# Reshaping a minibinder against a DUF2283 domain-containing protein

Target, a DUF2283 domain-containing protein: MKTCYDKEVDVLLIKLSNDKPEYGEDIGEGVIVHFSKEKLPVEIEILGAKRYLVTWLEQALEVSPDKKRLANLLSTTTS

Starting minibinder: PPWSRAARRARRAARYRRRGPARSARRLREIHRALARVALRLLPRSHQRLVRRSARLAERAESPRAVRVAALALILLFIIA

Every structure and binding outcome here was computed, and none was measured at the bench.

## Helices 2 and 4 against the target's strands

Round 1 made the swaps P1M/A22G/L72K in the binder, and the modelled interaction stayed about the same. On helix 4, L72 had rested against target E29 and V31. Lysine left V31 for target W56, adding a salt bridge to target E29 and a hydrogen bond to Q59. Meanwhile the pose shifted, and G22 lost the backbone hydrogen bond that A22 had made with target D26. Position 1 had no lasting contact either way. Gains and losses may have cancelled, and the start remained the reference, the design on which new swaps were made and judged.

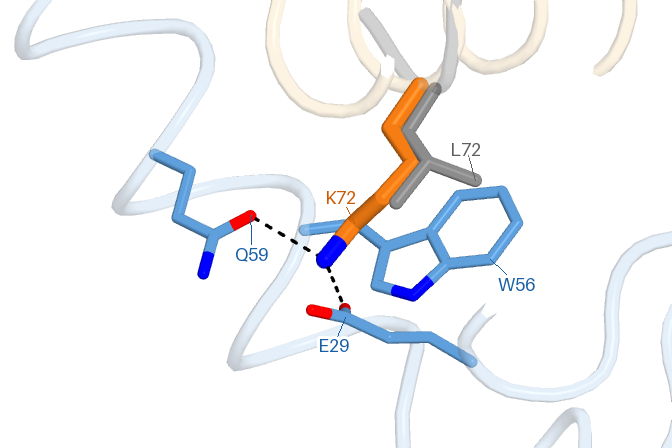
L72K with target E29, W56 and Q59, the old binder overlaid on the new pose (old side chain gray, new orange, target residues blue). Dashes in these pictures mark polar contacts in a single prediction; the text follows the consensus of the predictions, so the two can differ.

Round 2, L35W/R68M, was strongly disfavored by the calculation and dropped. On helix 2, L35 had nestled among target V33, P41 and I44, while R68 on helix 4 had hydrogen-bonded to the backbone of target I27. The variant could not be placed reliably, so its contacts are unknown. Tryptophan may have been too bulky, and losing arginine's charge may also have mattered.

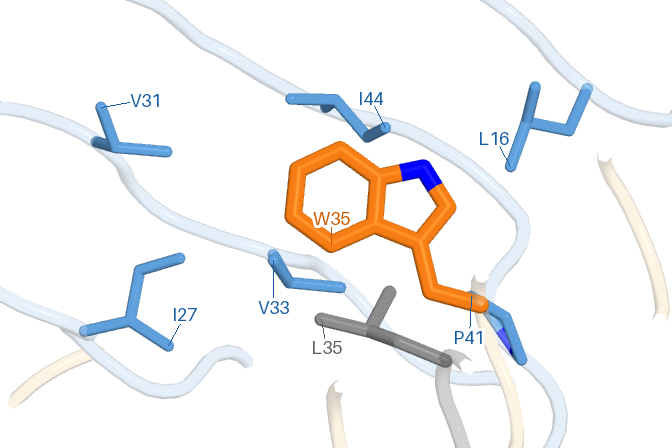
L35W with target L16, I27, V31, V33, P41 and I44.

In round 3, L35A/L42F was computed to be highly unfavorable and was discarded. No dependable pose emerged. Alanine probably left a hollow where leucine had been, though phenylalanine could also have disturbed the contact between binder L42 and target L16.

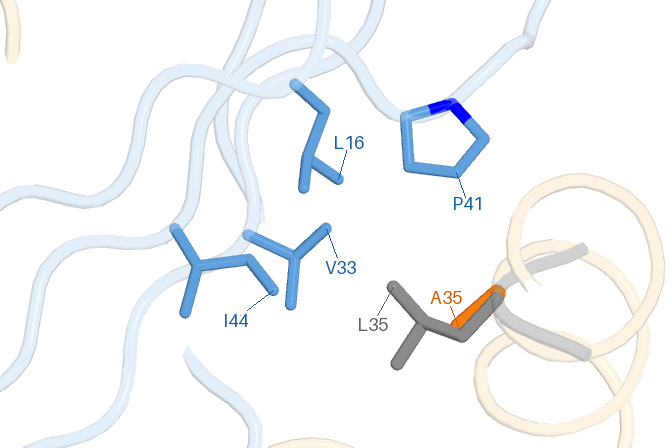
L35A with target L16, V33, P41 and I44.

Round 4 tried R18K/A71S/L76V, which made little computed difference and left the reference in place. Position 18, in a binder loop, lost a faint contact with target Y23. Serine grazed target I27 as alanine had, and valine still met target W56, suggesting that this contact did not need leucine's full length.

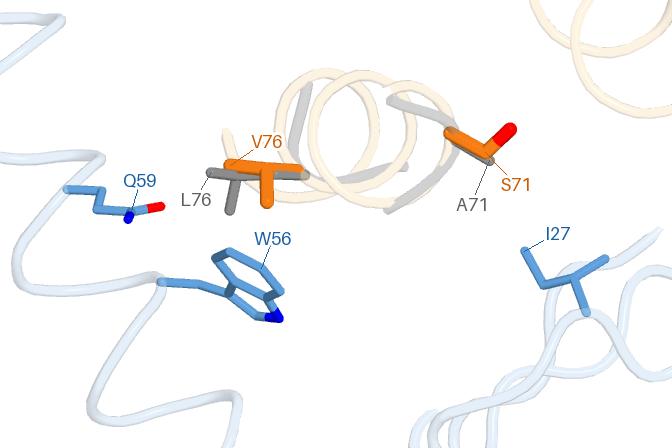
L76V and A71S with target I27, W56 and Q59.

With A34F/R68E in round 5, the modelled interaction got much weaker, and neither swap was kept. Binder A34 had sat against target P41, perhaps with no room for a ring. R68E reversed a charge near the acidic target E29, inviting repulsion. Without a trustworthy pose, both explanations remain guesses.

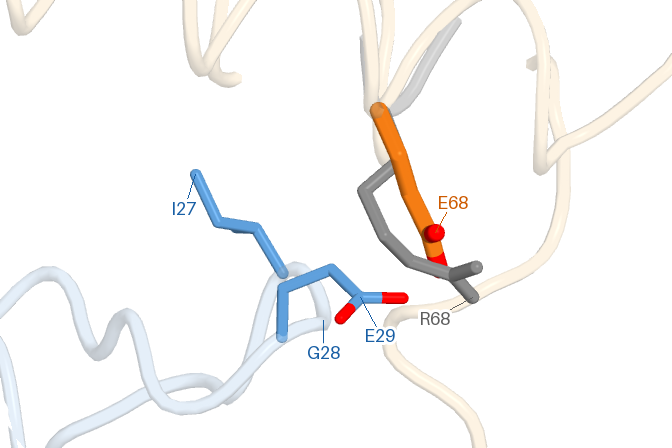
R68E with target I27, G28 and E29.

The calculation was indifferent to round 6, R18P/L76E, so the reference stood. Proline gave up the light touch on target Y23. Glutamate lay against target W56 as leucine had, possibly using the nonpolar stem of its side chain.

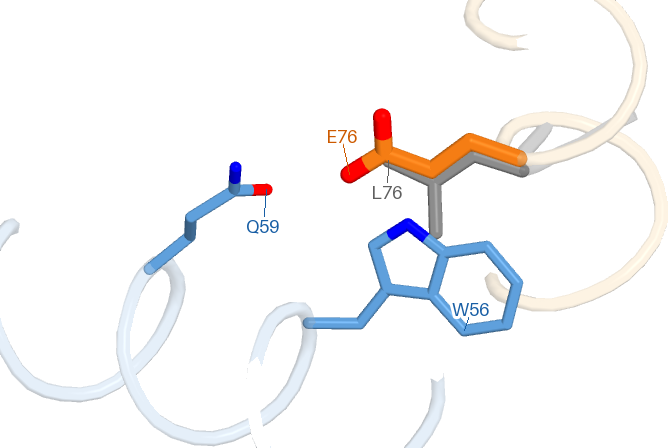
L76E with target W56 and Q59.

## Helix 1, the long loop and the hydrophobic center

Round 7, R5N/R15L/F78D, was disfavored by the calculation and set aside. On helix 1, N5 merely brushed target V9, where R5 had formed a salt bridge with target E8. In the loop, L15 lost arginine's contact with target I32. On helix 4, F78 had covered target M1, L16 and I44, but aspartate kept only M1. The pose shifted, and binder R12 found a salt bridge to target E45. Putting a charge on a greasy patch was a plausible cost, though the other swaps may share the blame.

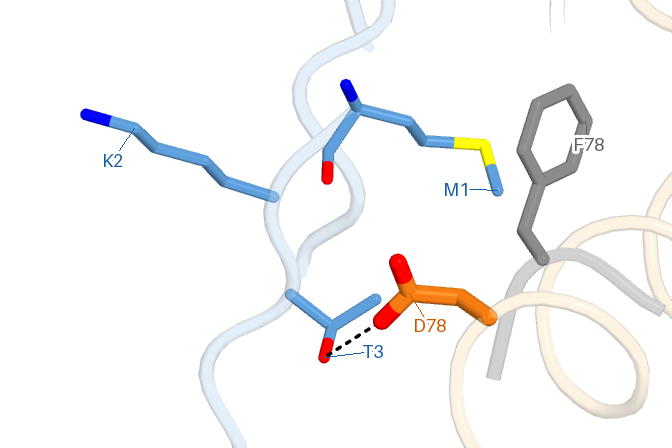
F78D with target M1, K2 and T3, the old binder overlaid on the new pose.

In round 8, R18N/P21K was computed to be roughly neutral and was not adopted. Both loop positions still only skimmed the target strand from Y23 to D26. Binder G20 gained backbone hydrogen bonds to target G24 and D26, and the contacts do not explain why these brought no benefit.

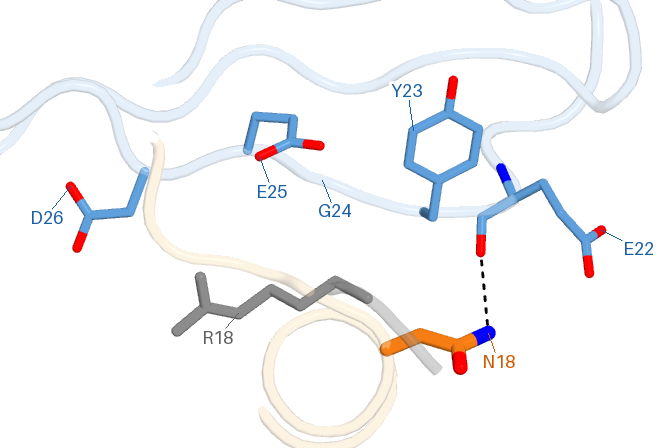
R18N with target E22, Y23, G24, E25 and D26.

Round 9 introduced I31S/I75M, which the calculation heavily disfavored. The variant had no reliable pose and was dropped. On helix 2, I31 had spanned target E25, I27, V33 and F35, a mostly nonpolar surface that a small, polar serine would cover poorly. Binder I75 had leaned on target I44, and the effect of changing it cannot be separated out.

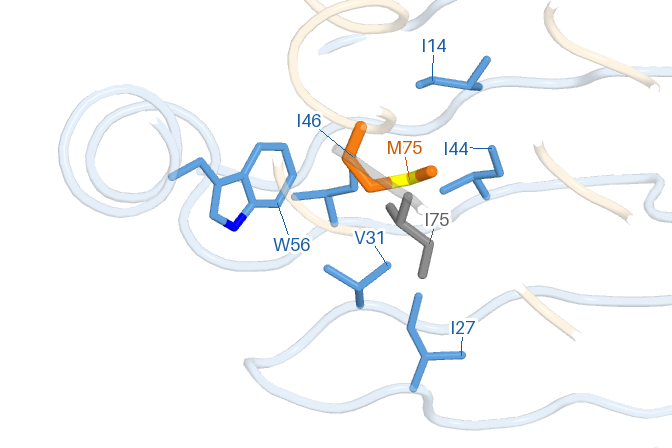
I75M with target I14, I27, V31, I44, I46 and W56.

After A22K/L35M in round 10, the modelled interaction was essentially unchanged, and the reference stayed. K22 lost the backbone bond to target D26, and binder L72 slipped off target E29 and V31. Methionine, however, preserved leucine's contacts with target V33, P41 and I44. Alongside the tryptophan and alanine variants, this suggested that position 35 needed a medium-sized hydrophobic residue.

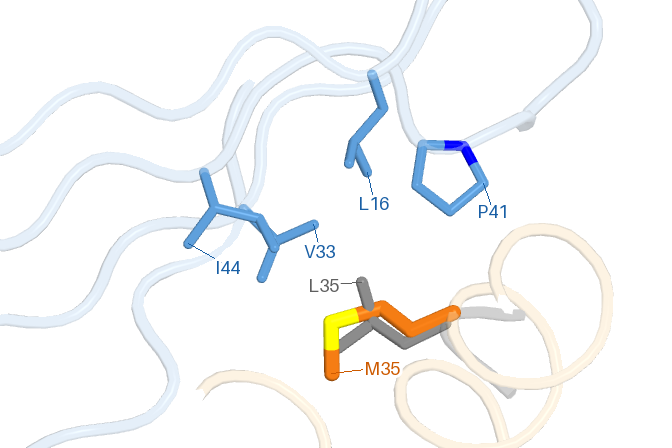
L35M with target L16, V33, P41 and I44.

Round 11, L72R/I75Y/F78L, was neither favored nor disfavored by the calculation and was not carried forward. R72 formed a salt bridge with target E29 and traded V31 for W56, much as lysine had. Y75 kept target I44 and also reached V31 and W56. L78 held target L16, exchanging M1 and I44 for I14. Helix 4 apparently tolerated new shapes here when positions 75 and 78 stayed largely hydrophobic.

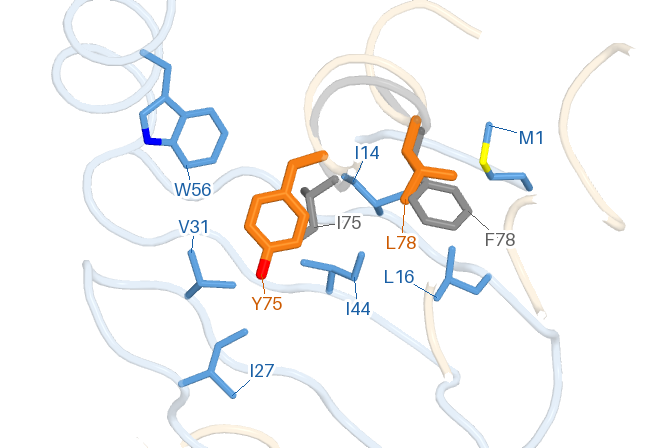
F78L and I75Y with target I14, L16, V31, I44 and W56 among the residues drawn, the old binder overlaid on the new pose.

## The loop's partner strand and the target's helices

Round 12, R19L/L50R, was favored by the calculation and became the reference. In the loop, R19 had hardly reached target E25, whereas leucine settled against it. On helix 3, position 50 went from no lasting contact to grazing target S64. Elsewhere, binder R12 gained a salt bridge to target E45, binder V69 met target W56, and binder L72 made a backbone hydrogen bond to target Y52, while binder R68 left target G28. The benefit may have come from this wider adjustment, and neither swap can claim it alone.

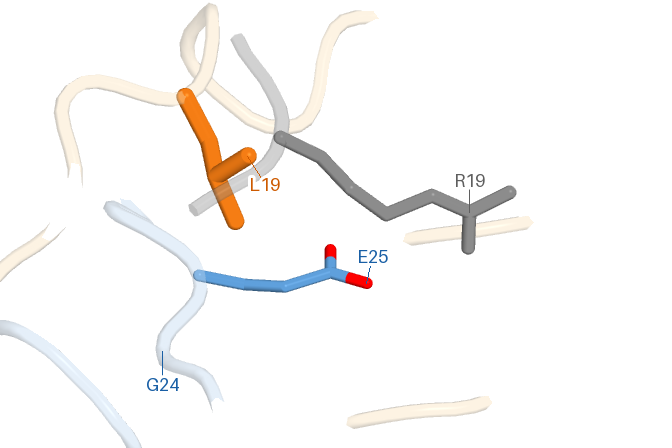
R19L with target G24 and E25, the old binder overlaid on the new pose.

With R18L/A22V in round 13, the modelled interaction got stronger, and both swaps joined the reference. R18 had lacked a stable partner, but leucine lay across target G24 and I32. Valine retained the backbone bond to target D26. On helix 1, W3 picked up contacts with target C4 and L13, and binder R11 with target H34, although binder R12 lost its salt bridge. Leucine may have offered a nonpolar reach that lysine, proline and asparagine lacked at position 18, but those were tried with different companions on the earlier reference.

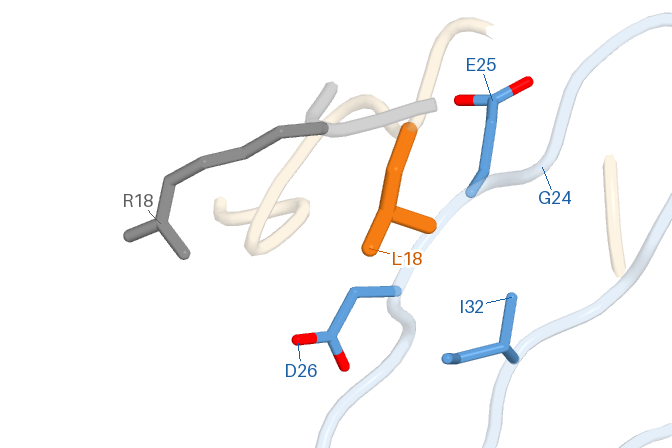
R18L with target G24, E25, D26 and I32, the old binder overlaid on the new pose.

In round 14, V22I/L72W was computed to be very unfavorable and was rejected. I22 kept the bond to target D26 and added contact with E25. W72 touched target E29, Y52 and W56, but lost V31 and the backbone bond to Y52. Farther off, binder W3 came away from target C4 and L13, and binder Y16 from target E22. The added bulk may have pried those distant contacts loose.

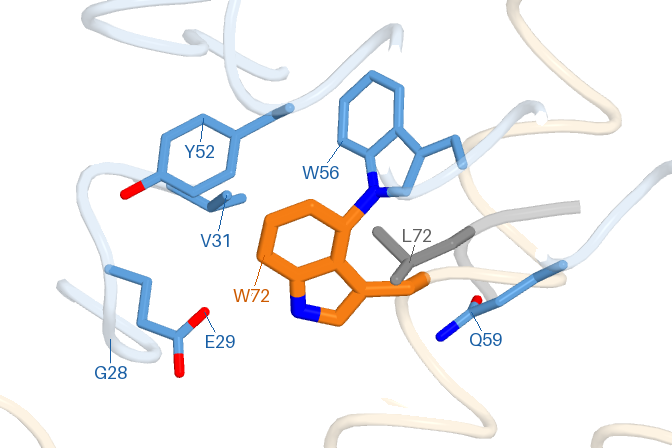
L72W with target G28, E29, V31, Y52, W56 and Q59.

Round 15 brought R68N/V69L/A73Y, and the modelled interaction got weaker, leaving the reference as it was. Asparagine preserved the hydrogen bond to the backbone of target I27, but lacked arginine's charge and its contact with target G28, present again in this reference. V69 had brushed target W56 and binder A73 had rested on it, yet neither larger replacement held a lasting contact. Binder Y16 also lost target G24.

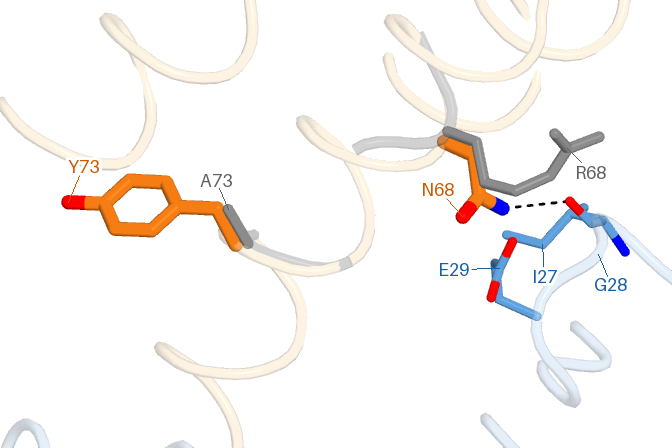
R68N and A73Y with target I27, G28 and E29, the old binder overlaid on the new pose.

Round 16, R68K/A73R/I80L, was computed to be favorable and became the reference. K68 exchanged the contacts with target I27 and G28 for a salt bridge to E29. Since the asparagine variant had kept the hydrogen bond and fared worse, positive charge may have been what mattered here. R73 stayed on target W56 and hydrogen-bonded to target Q59. Where I80 had found no steady partner, leucine tucked among target A60, V63, S64 and L70, a largely nonpolar helical patch. Binder I31 lost target V33. Any of the three swaps could have supplied the gain.

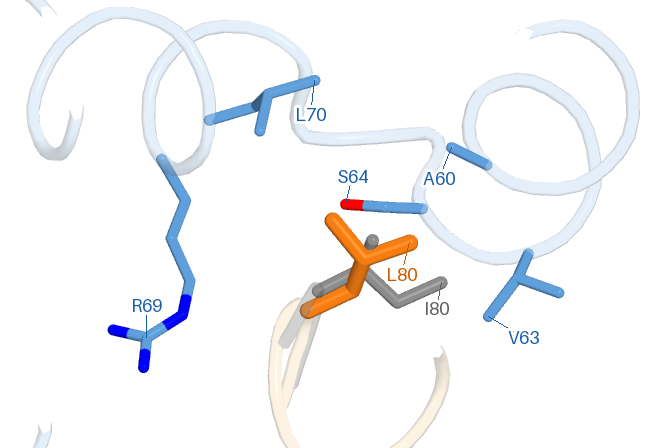
I80L with target A60, V63, S64, R69 and L70, the old binder overlaid on the new pose.

## The whole interface

The best design came from round 16 and carried R18L/R19L/A22V/L50R/R68K/A73R/I80L. The calculation favored it greatly over the start, and its interface was predicted with confidence.

Final sequence: PPWSRAARRARRAARYRLLGPVRSARRLREIHRALARVALRLLPRSHQRRVRRSARLAERAESPRAVKVAALRLILLFILA

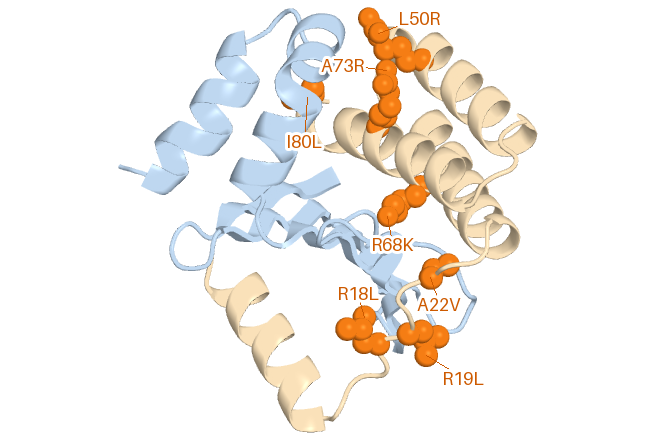
The final complex, with the target pale blue, the binder pale orange and side chains that differ from the start as orange spheres.

Against this target, the predictions favor a hydrophobic center: binder I31 on target I27 and F35, a medium-sized residue at 35 on target V33, P41 and I44, and nonpolar side chains at 75, 78 and 79 over target L12, I14, L16, I44 and I46. Beside it, they favor a loop that pairs its backbone with target G24 and D26 and carries aliphatic residues at 18, 19 and 22, while helix 1 arginines meet target D6 and E43. Along helix 4, the preferred combination is a positive charge at 68 for target E29, a long hydrogen-bond donor at 73 for target W56 and Q59, and leucine at 80 for the target's helices.

Because the swaps came in groups, the warnings are tentative. The predictions argue against a tiny or very large residue at binder position 35, a small polar one at 31, an acid at 78, losing the positive charge at 68, and bulky rings at 34, 42, 72 or 73.